Editing an antibody Fv against a bacterial ArsR family regulator

The target, an ArsR family transcriptional regulator: MTNTLNSIFQALSDPTRRRILQMLNEGDKSAGEIASAFHISAPSVSHHLSVLKNANLVTTTRIGQSIVYSLNTTVMQELLGVMMELFKVDKSTSDPSTFDAGETTDERESNANDTL

The starting antibody Fv: VH: EVQLVQSGAEVKKPGESLKISCKGSGYSFNIFLVAWVRQMPGKGLEWMGMIDFVDSDIRYSPSFQGQVTISADKSITTAYLQWSSLKASDTAMYYCARDDGVYDYGLPYWGQGTLVTVSS VL: DIVMTQTPLSSPVTLGQPASISCRSSQSLLHSNGNTYLSWLQQRPGQPPRLLIYKVSNRASGVPDRFSGSGAGTDFTLKISRVEAEDVGVYYCMQDVQEPDTFGGGTKVEIK

In silico complex, binder last:
């Protein structure tokens, strides 16, 4: 119930949270390890992680006395699918007859903006 | 320096409620867990449960589930342990402890303890 | 629950002599990440517990090197190479590989 599309977009609206997700894509980390990487106060990192977890974009596992954050790859894949559907990326490129305007080769402009 | 300061000793009667506190200081706010540990008079240590200050996730030992309530106020970096109805068998020393926050170093920080005495 | 069994229950020691405390767990304390989650705590009379050793053999900050830990799997040992008067107290092993965290019953070290 906390994985509504609105909550995911709201969680992603902040550049710090997007950067946290990028860091977790590189490997699992504790909240303290994440806080060490930012010049932002620890209360702010705690808030960001709570927002990400409530949106189910991250998961946590207790290992010893540490709480370790991991990227929720299932939700990320679902989000990418939703984004492709919203913008018709996978189809649609359409009607060949409308593109006969002598375009050279490949119009791959759509992949230039692919960021998380 | 990280410090955990617990509330003072309590003398209570059976059936009374009680809430004791564990206040943290230092610069690692709200990115750690706090565990509660009971020590009955003359006995060893028992893990009661923990709270993660990041998202307020709470976990209880099965022996204490439903017997106590763990909570926190993140705005003042304080964890709580609470009974709705004390029993004489709740007479014990109660410690809070917390992890490093950054590294996997176990429970390096311990409060001074709160002695709770429940007698009729 | 993982049961932690300590021996001996009491260890009277002459000053300057070694002490050795054993801890055995009912299940392996090895986690899939390769770490073994066994800690040793010291509780001096009238004081809160103090972390001595984490992950089997790592001394916590400020712990003298006369304390050493060893072991693997289910069998662990804390050694004090030369017992000093300040080492009097109760020592606990603890596992935190699996909830609930559990402690050994304690070993009292005292000067005879």
């Amino acid at each position: 119930m906390t994985n509504t599309l609105n909550s995911i977009f709201q969680a992603l609206s902040d550049p710090t949270r997007r950067r946290i997700l990028q860091m977790l894509n590189e490997g699992d980390k504790s909240a303290g390890e994440i806080a060490s990487a930012f010049h932002i106060s620890a209360p702010s990192v705690s808030h960001h992680l709570s927002v990400l977890k409530n949106a189910n974009l991250v998961t946590t596992t207790r290992i010893g006395q540490s709480i370790v954050y991991s990227l929720n790859t299932t939700v990320m894949q679902e989000l990418l699918g939703v984004m492709m559907e919203l913008f018709k990326v996978d189809k649609s490129t359409s009607d060949p007859s409308t593109f006969d305007a002598g375009e050279t080769t490949d119009e791959r402009e759509s992949n230039a903006n692919d960021t998380l | 320096e990280v410090q955990l300061v617990q509330s003072g000793a309590e003398v209570k009667k059976p059936g009374e409620s009680l809430k004791i506190s564990c206040k943290g200081s230092g610069y690692s706010f709200n990115i750690f867990l706090v565990a509660w540990v009971r020590q009955m008079p003359g006995k060893g240590l028992e893990w009661m449960g923990m709270i993660d200050f990041v998202d307020s996730d709470i976990r209880y030992s099965p022996s204490f589930q439903g017997q106590v309530t763990i909570s926190a106020d993140k705005s003042i970096t304080t964890a709580y342990l609470q009974w709705s109805s004390l029993k004489a068998s709740d007479t014990a020393m109660y410690y809070c402890a917390r992890d490093d926050g950054v590294y996997d170093y176990g429970l390096p920080y311990w409060g001074q303890g709160t002695l709770v005495t429940v007698s009729s | 629950d993982i049961v932690m069994t300590q021996t001996p229950l009491s260890s009277p020691v002459t000053l300057g002599q070694p002490a050795s405390i054993s801890c055995r767990s009912s299940q392996s304390l090895l986690h899939s990440n390769g770490n073994t989650y066994l800690s040793w705590l010291q509780q001096r009379p009238g004081q809160p517990p103090r972390l001595l050793i984490y992950k089997v053999s790592n001394r916590a900050s400020g712990v003298p090197d006369r304390f050493s830990g060893s072991g693997a799997g289910t069998d662990f040992t804390l050694k004090i190479s030369r017992v000093e008067a300040e080492d009097v107290g109760v020592y606990y092993c603890m596992q935190d590989v699996q909830e609930p965290d559990t402690f050994g019953g304690g070993t009292k070290v005292e000067i005879k």

The site has a helical part, including Ala31, Gly32, Ala35, Ala42, Val45, Ser46, Leu49 and Lys53, and a stretch from Thr60 to Tyr69, where a loop at Gly64 and Gln65 joins strands bearing Arg62 and Ile67. Antibody residues carry the prefix H: (heavy) or L: (light) and are numbered sequentially along each chain, while target residues have no prefix. All structures and effects on binding described here are computed predictions, not laboratory measurements.

1. H:V102F enlarges a CDR-H3 valine that rests on Gly32 and hydrogen-bonds through its backbone to Ser30. The variant ranks worse than the starting design. No reliable pose emerges, so contacts cannot explain why the ring is disfavored in this setting.

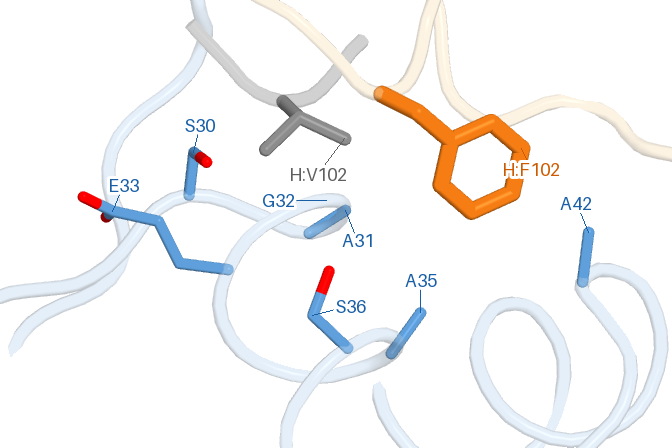
H:V102F near target Ser30, Gly32 and Ala35, with the old side chain gray, the new one orange and target residues blue. The close-ups each come from a single predicted structure, whose polar contacts are dashed; the discussion ignores those that don't recur across predictions.

2. H:V54L lengthens a CDR-H2 side chain lying against Ser46 and Leu49. Computed binding goes down, and the antibody can no longer be placed with confidence. Space beside this helix may be too tight for leucine.

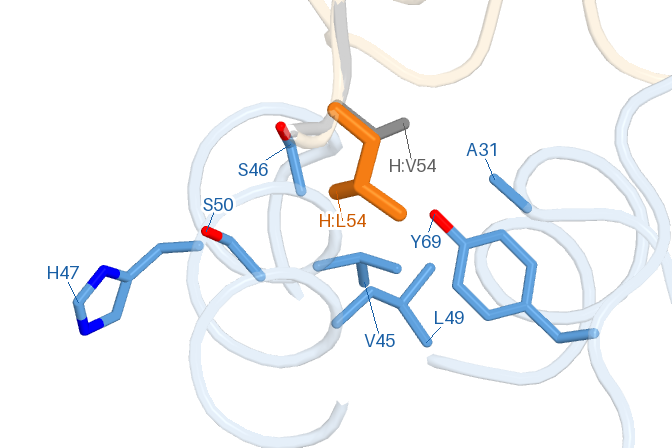
H:V54L laid onto the earlier pose, beside target Ser46 and Leu49.

3. H:D52T removes a CDR-H2 charge in contact with Ile67. The ranking is about the same, and the edit is not kept. Threonine touches Ile67 too, suggesting that this contact does not need a carboxylate.

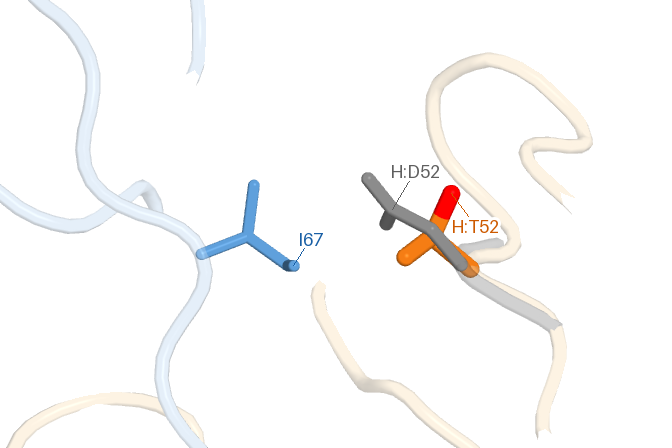
H:D52T beside target Ile67, with the old binder laid onto the new pose.

4. In CDR-L1, L:H31W replaces a histidine that leans on Ile63. The predicted effect is neutral, so histidine stays. Tryptophan meets the same isoleucine, and its larger ring apparently finds nothing more to hold.

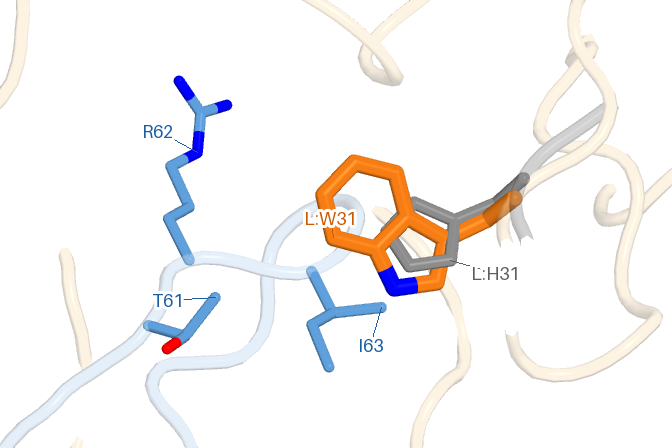
L:H31W with target Thr61, Arg62 and Ile63.

5. L:D101G removes a CDR-L3 side chain that forms a salt bridge with Arg62 and a hydrogen bond to Gln65. The design ranks lower and yields no dependable pose. Glycine can supply neither side-chain interaction, which is the likely cost.

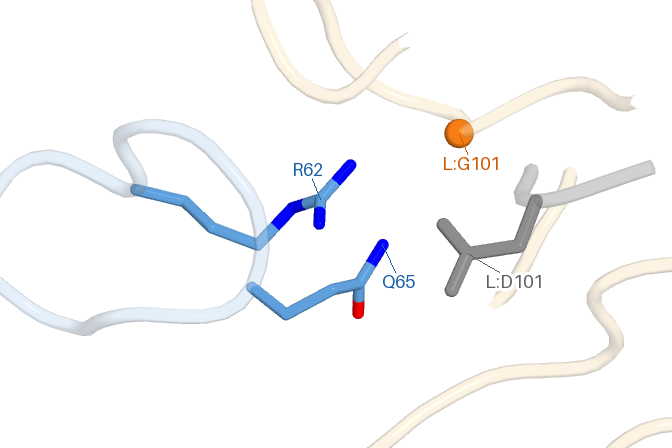
L:D101G with target Arg62 and Gln65.

6. H:V54F puts an aromatic ring in place of the valine touching Ser46 and Leu49. The predicted effect is negative, leaving the starting design as the running best. As with leucine, the pose is uncertain, and both results suggest limited room here.

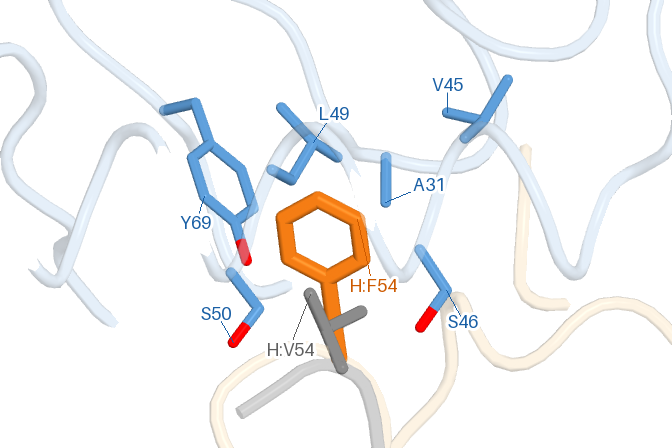
H:V54F laid onto the earlier pose, near target Val45, Ser46 and Leu49.

7. H:F29S shrinks a CDR-H1 phenylalanine that only grazes Ala42 and Pro43. This variant ranks better and becomes the running best. Serine settles against Ala42 and H:Ile31 reaches Val45, although the backbone hydrogen bond between H:Gly101 and Gly32 is lost. Removing the ring may let the loop sit more comfortably on the helix.

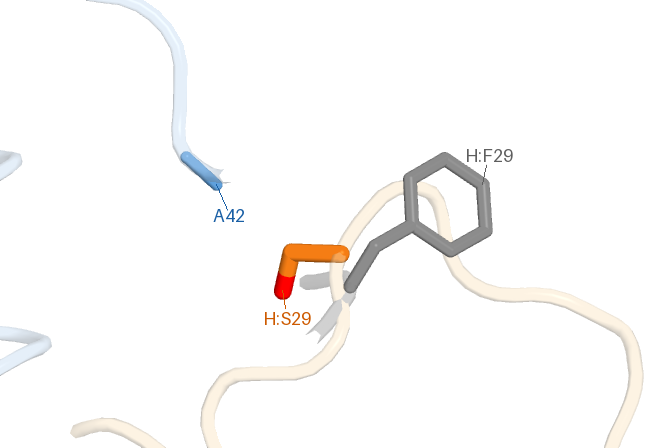
H:F29S beside target Ala42.

8. H:D99S exchanges a CDR-H3 aspartate, now in only faint contact with Gln65, for a small neutral residue. Computed binding goes up, and the edit joins H:F29S in the running best. Serine itself still just brushes Gln65, but H:Asp104 now lies against that residue and hydrogen-bonds to its backbone, and H:Asp55 bonds to Tyr69. H:Ser29 leaves Ala42. The benefit seems indirect, perhaps because removing a charge lets the acidic H:Asp104 approach.

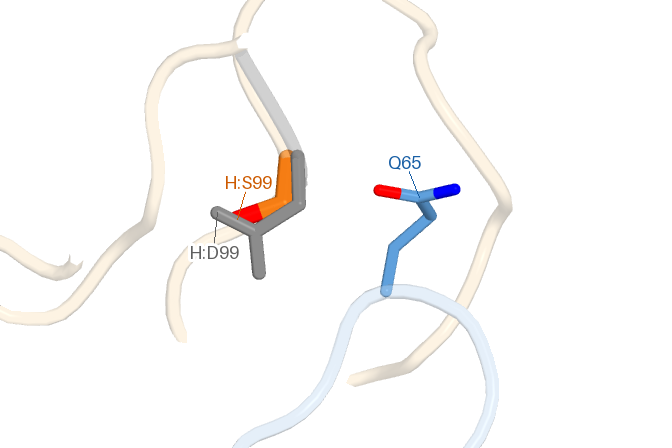
H:D99S beside target Gln65.

9. H:M50E places an acid where a CDR-H2 methionine lies against Arg62. It ranks worse than the running best. Glutamate keeps the contact and adds a salt bridge, but the pose shifts: H:Ile31 trades Ala42 for Ser46 and Ile67, H:Asp52 leaves Ile67, and the H:Val54 backbone loses a hydrogen bond to Ser46. Arg62 already has acidic company from the light chain, so another carboxylate may not repay the cost of shedding its water.

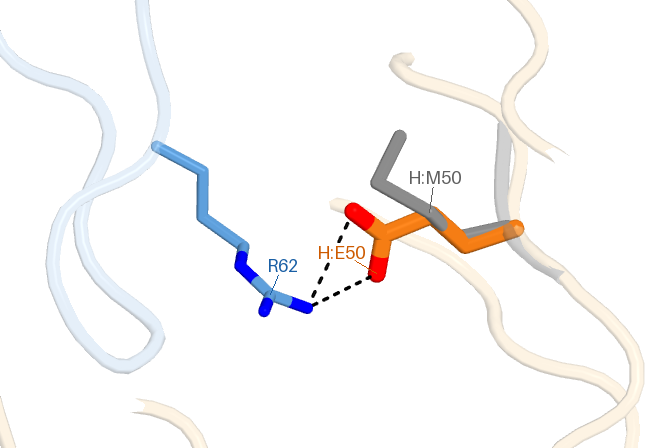
H:M50E beside target Arg62, with the old binder laid onto the new pose.

10. L:D96Y alters a CDR-L3 aspartate that fits against the target loop, with a backbone hydrogen bond to Gly64 and a side-chain bond to Gln65. The predicted effect is negative. Tyrosine still touches both residues but makes neither bond, while H:Met50 parts from Arg62 and H:Asp104 loses its packing against Gln65. Bulk appears to be a poor substitute for polar pairing at this loop.

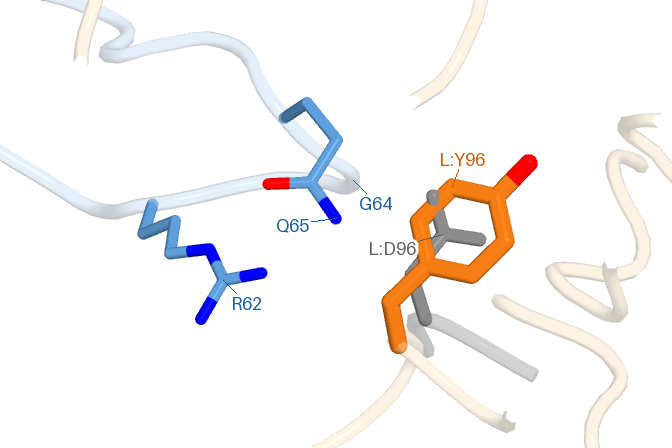
L:D96Y with target Arg62, Gly64 and Gln65.

11. H:L33P introduces proline at a CDR-H1 position touching Gln65. The ranking hardly moves, and leucine is retained. Proline contacts Ile67 instead, and new packing appears at Gly32, Ser46 and Arg62, while hydrogen bonds to Ser46, Tyr69 and the Gln65 backbone disappear. The gains and losses plausibly cancel.

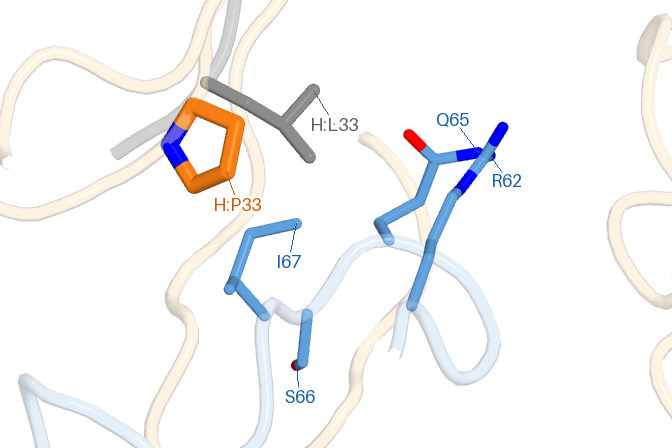
H:L33P with target Arg62, Gln65, Ser66 and Ile67.

12. H:L107N swaps a CDR-H3 leucine resting on Gln65 for an amide of similar size. Computed binding falls. Asparagine keeps the contact and hydrogen-bonds to Gln65, but H:Val54 lets go of Ser46 and H:Asp55 loses its bond to Tyr69. The local gain may be outweighed by poorer seating of CDR-H2.

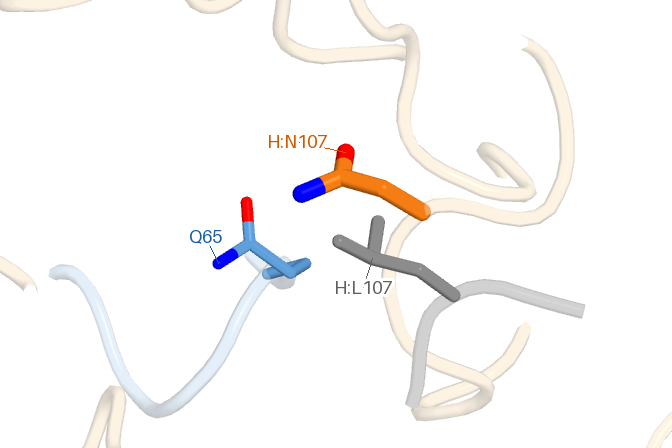
H:L107N beside target Gln65.

13. H:V102F is tried on the design carrying H:F29S+H:D99S, where the valine only skims Ser30, Gly32 and Ser36. It ranks higher and becomes the running best. The pose shifts, and phenylalanine lies across Ala31, Gly32, Ala35, Ala42 and Val45, with a backbone-to-backbone hydrogen bond to Gly32. H:Ile31 moves from Ala42 to Ser46 and Ile67, and H:Leu33 reaches Arg62. Similar movements accompany the lower ranking in round 9, so the likelier source of the gain is the ring covering a patch of small nonpolar residues. Since the same edit ranks worse in round 1, its benefit appears to depend on one or both serine edits.

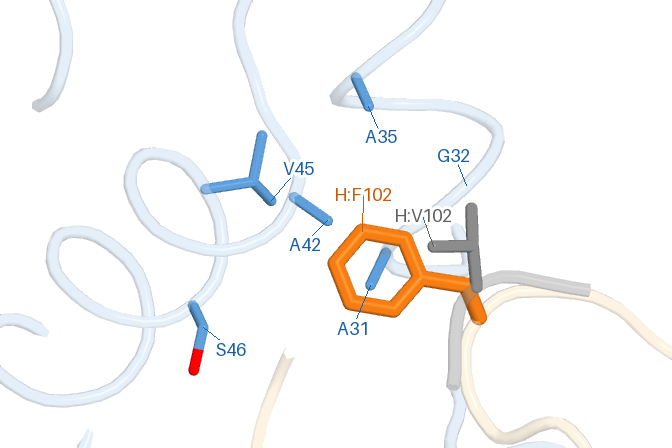
H:V102F among target Ala31, Gly32, Ala35, Ala42 and Val45, with the old binder laid onto the new pose.

14. L:D101I gives a hydrophobic side chain to the position paired with Arg62 and Gln65. The design ranks far worse. Isoleucine scarcely reaches Gln65, and L:Asp96 also loses its hydrogen bond to that residue. Arg62 now pairs with H:Asp52 and H:Asp57 but sits near the like charge of H:Arg59. Together with round 5, this suggests that L:Asp101 organizes a polar network that other acids cannot restore.

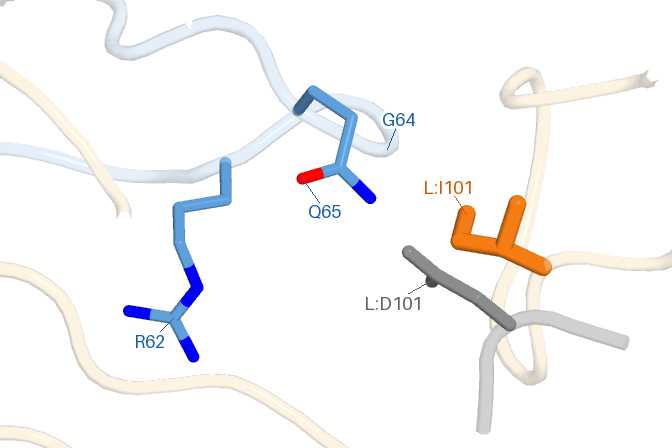
L:D101I with target Arg62, Gly64 and Gln65.

15. H:L33Y replaces a leucine now touching Arg62, Gln65 and Ile67. The variant ranks lower. Tyrosine hydrogen-bonds to Arg62 and Gln65 but gives up Ile67, whose backbone now bonds with that of H:Gly101. L:Asp101 loses its bond to Gln65, so the new hydroxyl may compete with an existing partner.

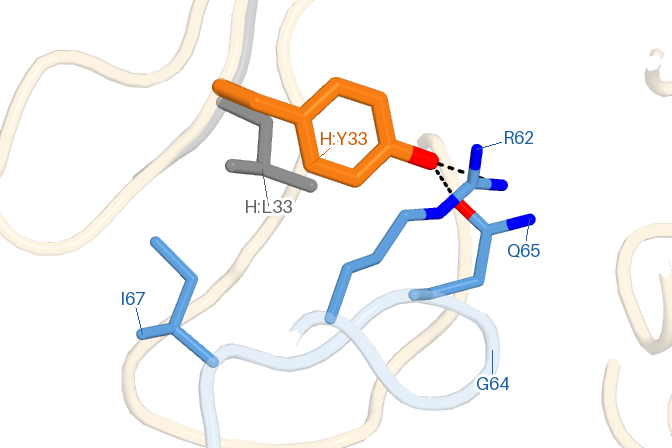
H:L33Y with target Arg62, Gln65 and Ile67.

16. L:V97L lengthens a CDR-L3 residue with no consistent contact to the target. Computed binding is essentially unchanged, and valine stays. Leucine likewise finds no lasting partner, which probably explains the indifference, although H:Asp55 loses its packing against Lys53.

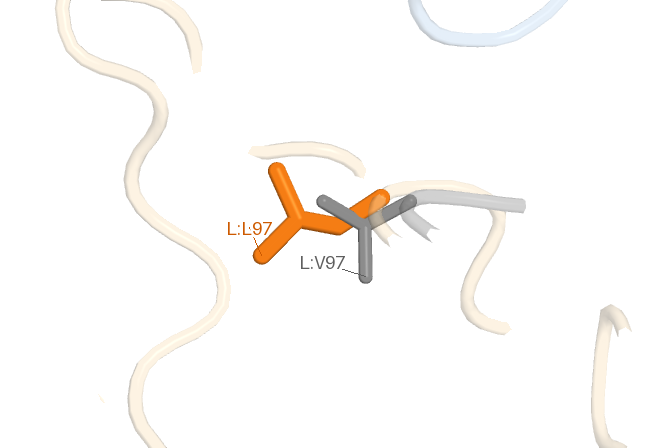
L:V97L, with no target residue near enough to be drawn.

17. H:I31L moves the branch point of a CDR-H1 side chain nestled against Ala31, Ser46 and Ile67. The predicted effect is negative. Leucine makes only glancing contact with Ala31 and Ser46, H:Val54 leaves Ile67, and H:Ser99 loses a hydrogen bond to the Gln65 backbone. Because the two residues are isomers, shape is the likely cause.

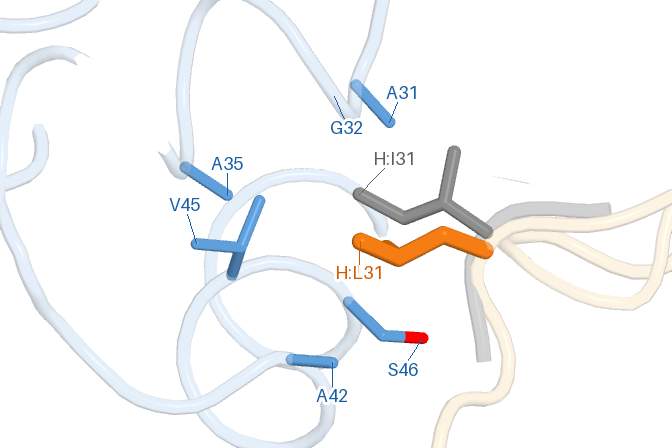
H:I31L near target Ala31, Val45 and Ser46, with the old binder laid onto the new pose.

The best design overall comes from round 13 and carries H:F29S+H:D99S+H:V102F. It ranks far better than the start, and its interface is predicted with moderate confidence.

Its sequence: VH: EVQLVQSGAEVKKPGESLKISCKGSGYSSNIFLVAWVRQMPGKGLEWMGMIDFVDSDIRYSPSFQGQVTISADKSITTAYLQWSSLKASDTAMYYCARSDGFYDYGLPYWGQGTLVTVSS VL: DIVMTQTPLSSPVTLGQPASISCRSSQSLLHSNGNTYLSWLQQRPGQPPRLLIYKVSNRASGVPDRFSGSGAGTDFTLKISRVEAEDVGVYYCMQDVQEPDTFGGGTKVEIK

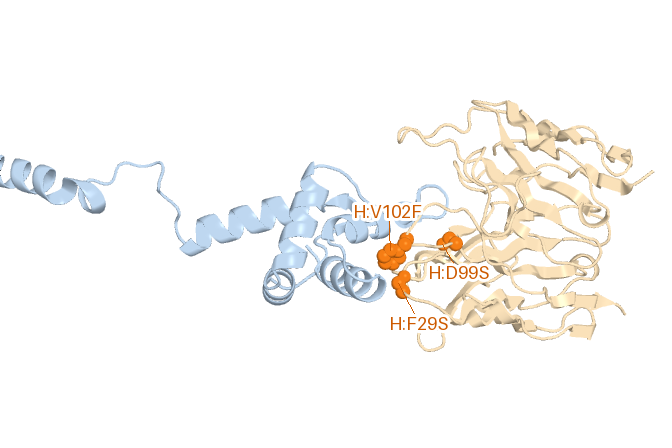
The whole final complex, with the target pale blue, the binder pale orange and the side chains of H:F29S+H:D99S+H:V102F as orange spheres.

On the helical part of this target, the predictions favor nonpolar side chains of the appropriate shape. Phenylalanine at H:102 covers the alanine-rich patch around Gly32 when serines occupy H:29 and H:99. Isoleucine is preferred to leucine at H:31, and valine to leucine or phenylalanine at H:54, while H:Asp55 supplies a counter-charge for Lys53.

Around Arg62 and Gln65, the predictions favor aspartate at L:101 above all and also at L:96, supported by nonpolar H:Leu33, H:Met50 and H:Leu107. The edits to avoid are those that remove these aspartates or give their nonpolar neighbors polar groups, since a new hydrogen bond or salt bridge there comes with losses elsewhere and a lower ranking.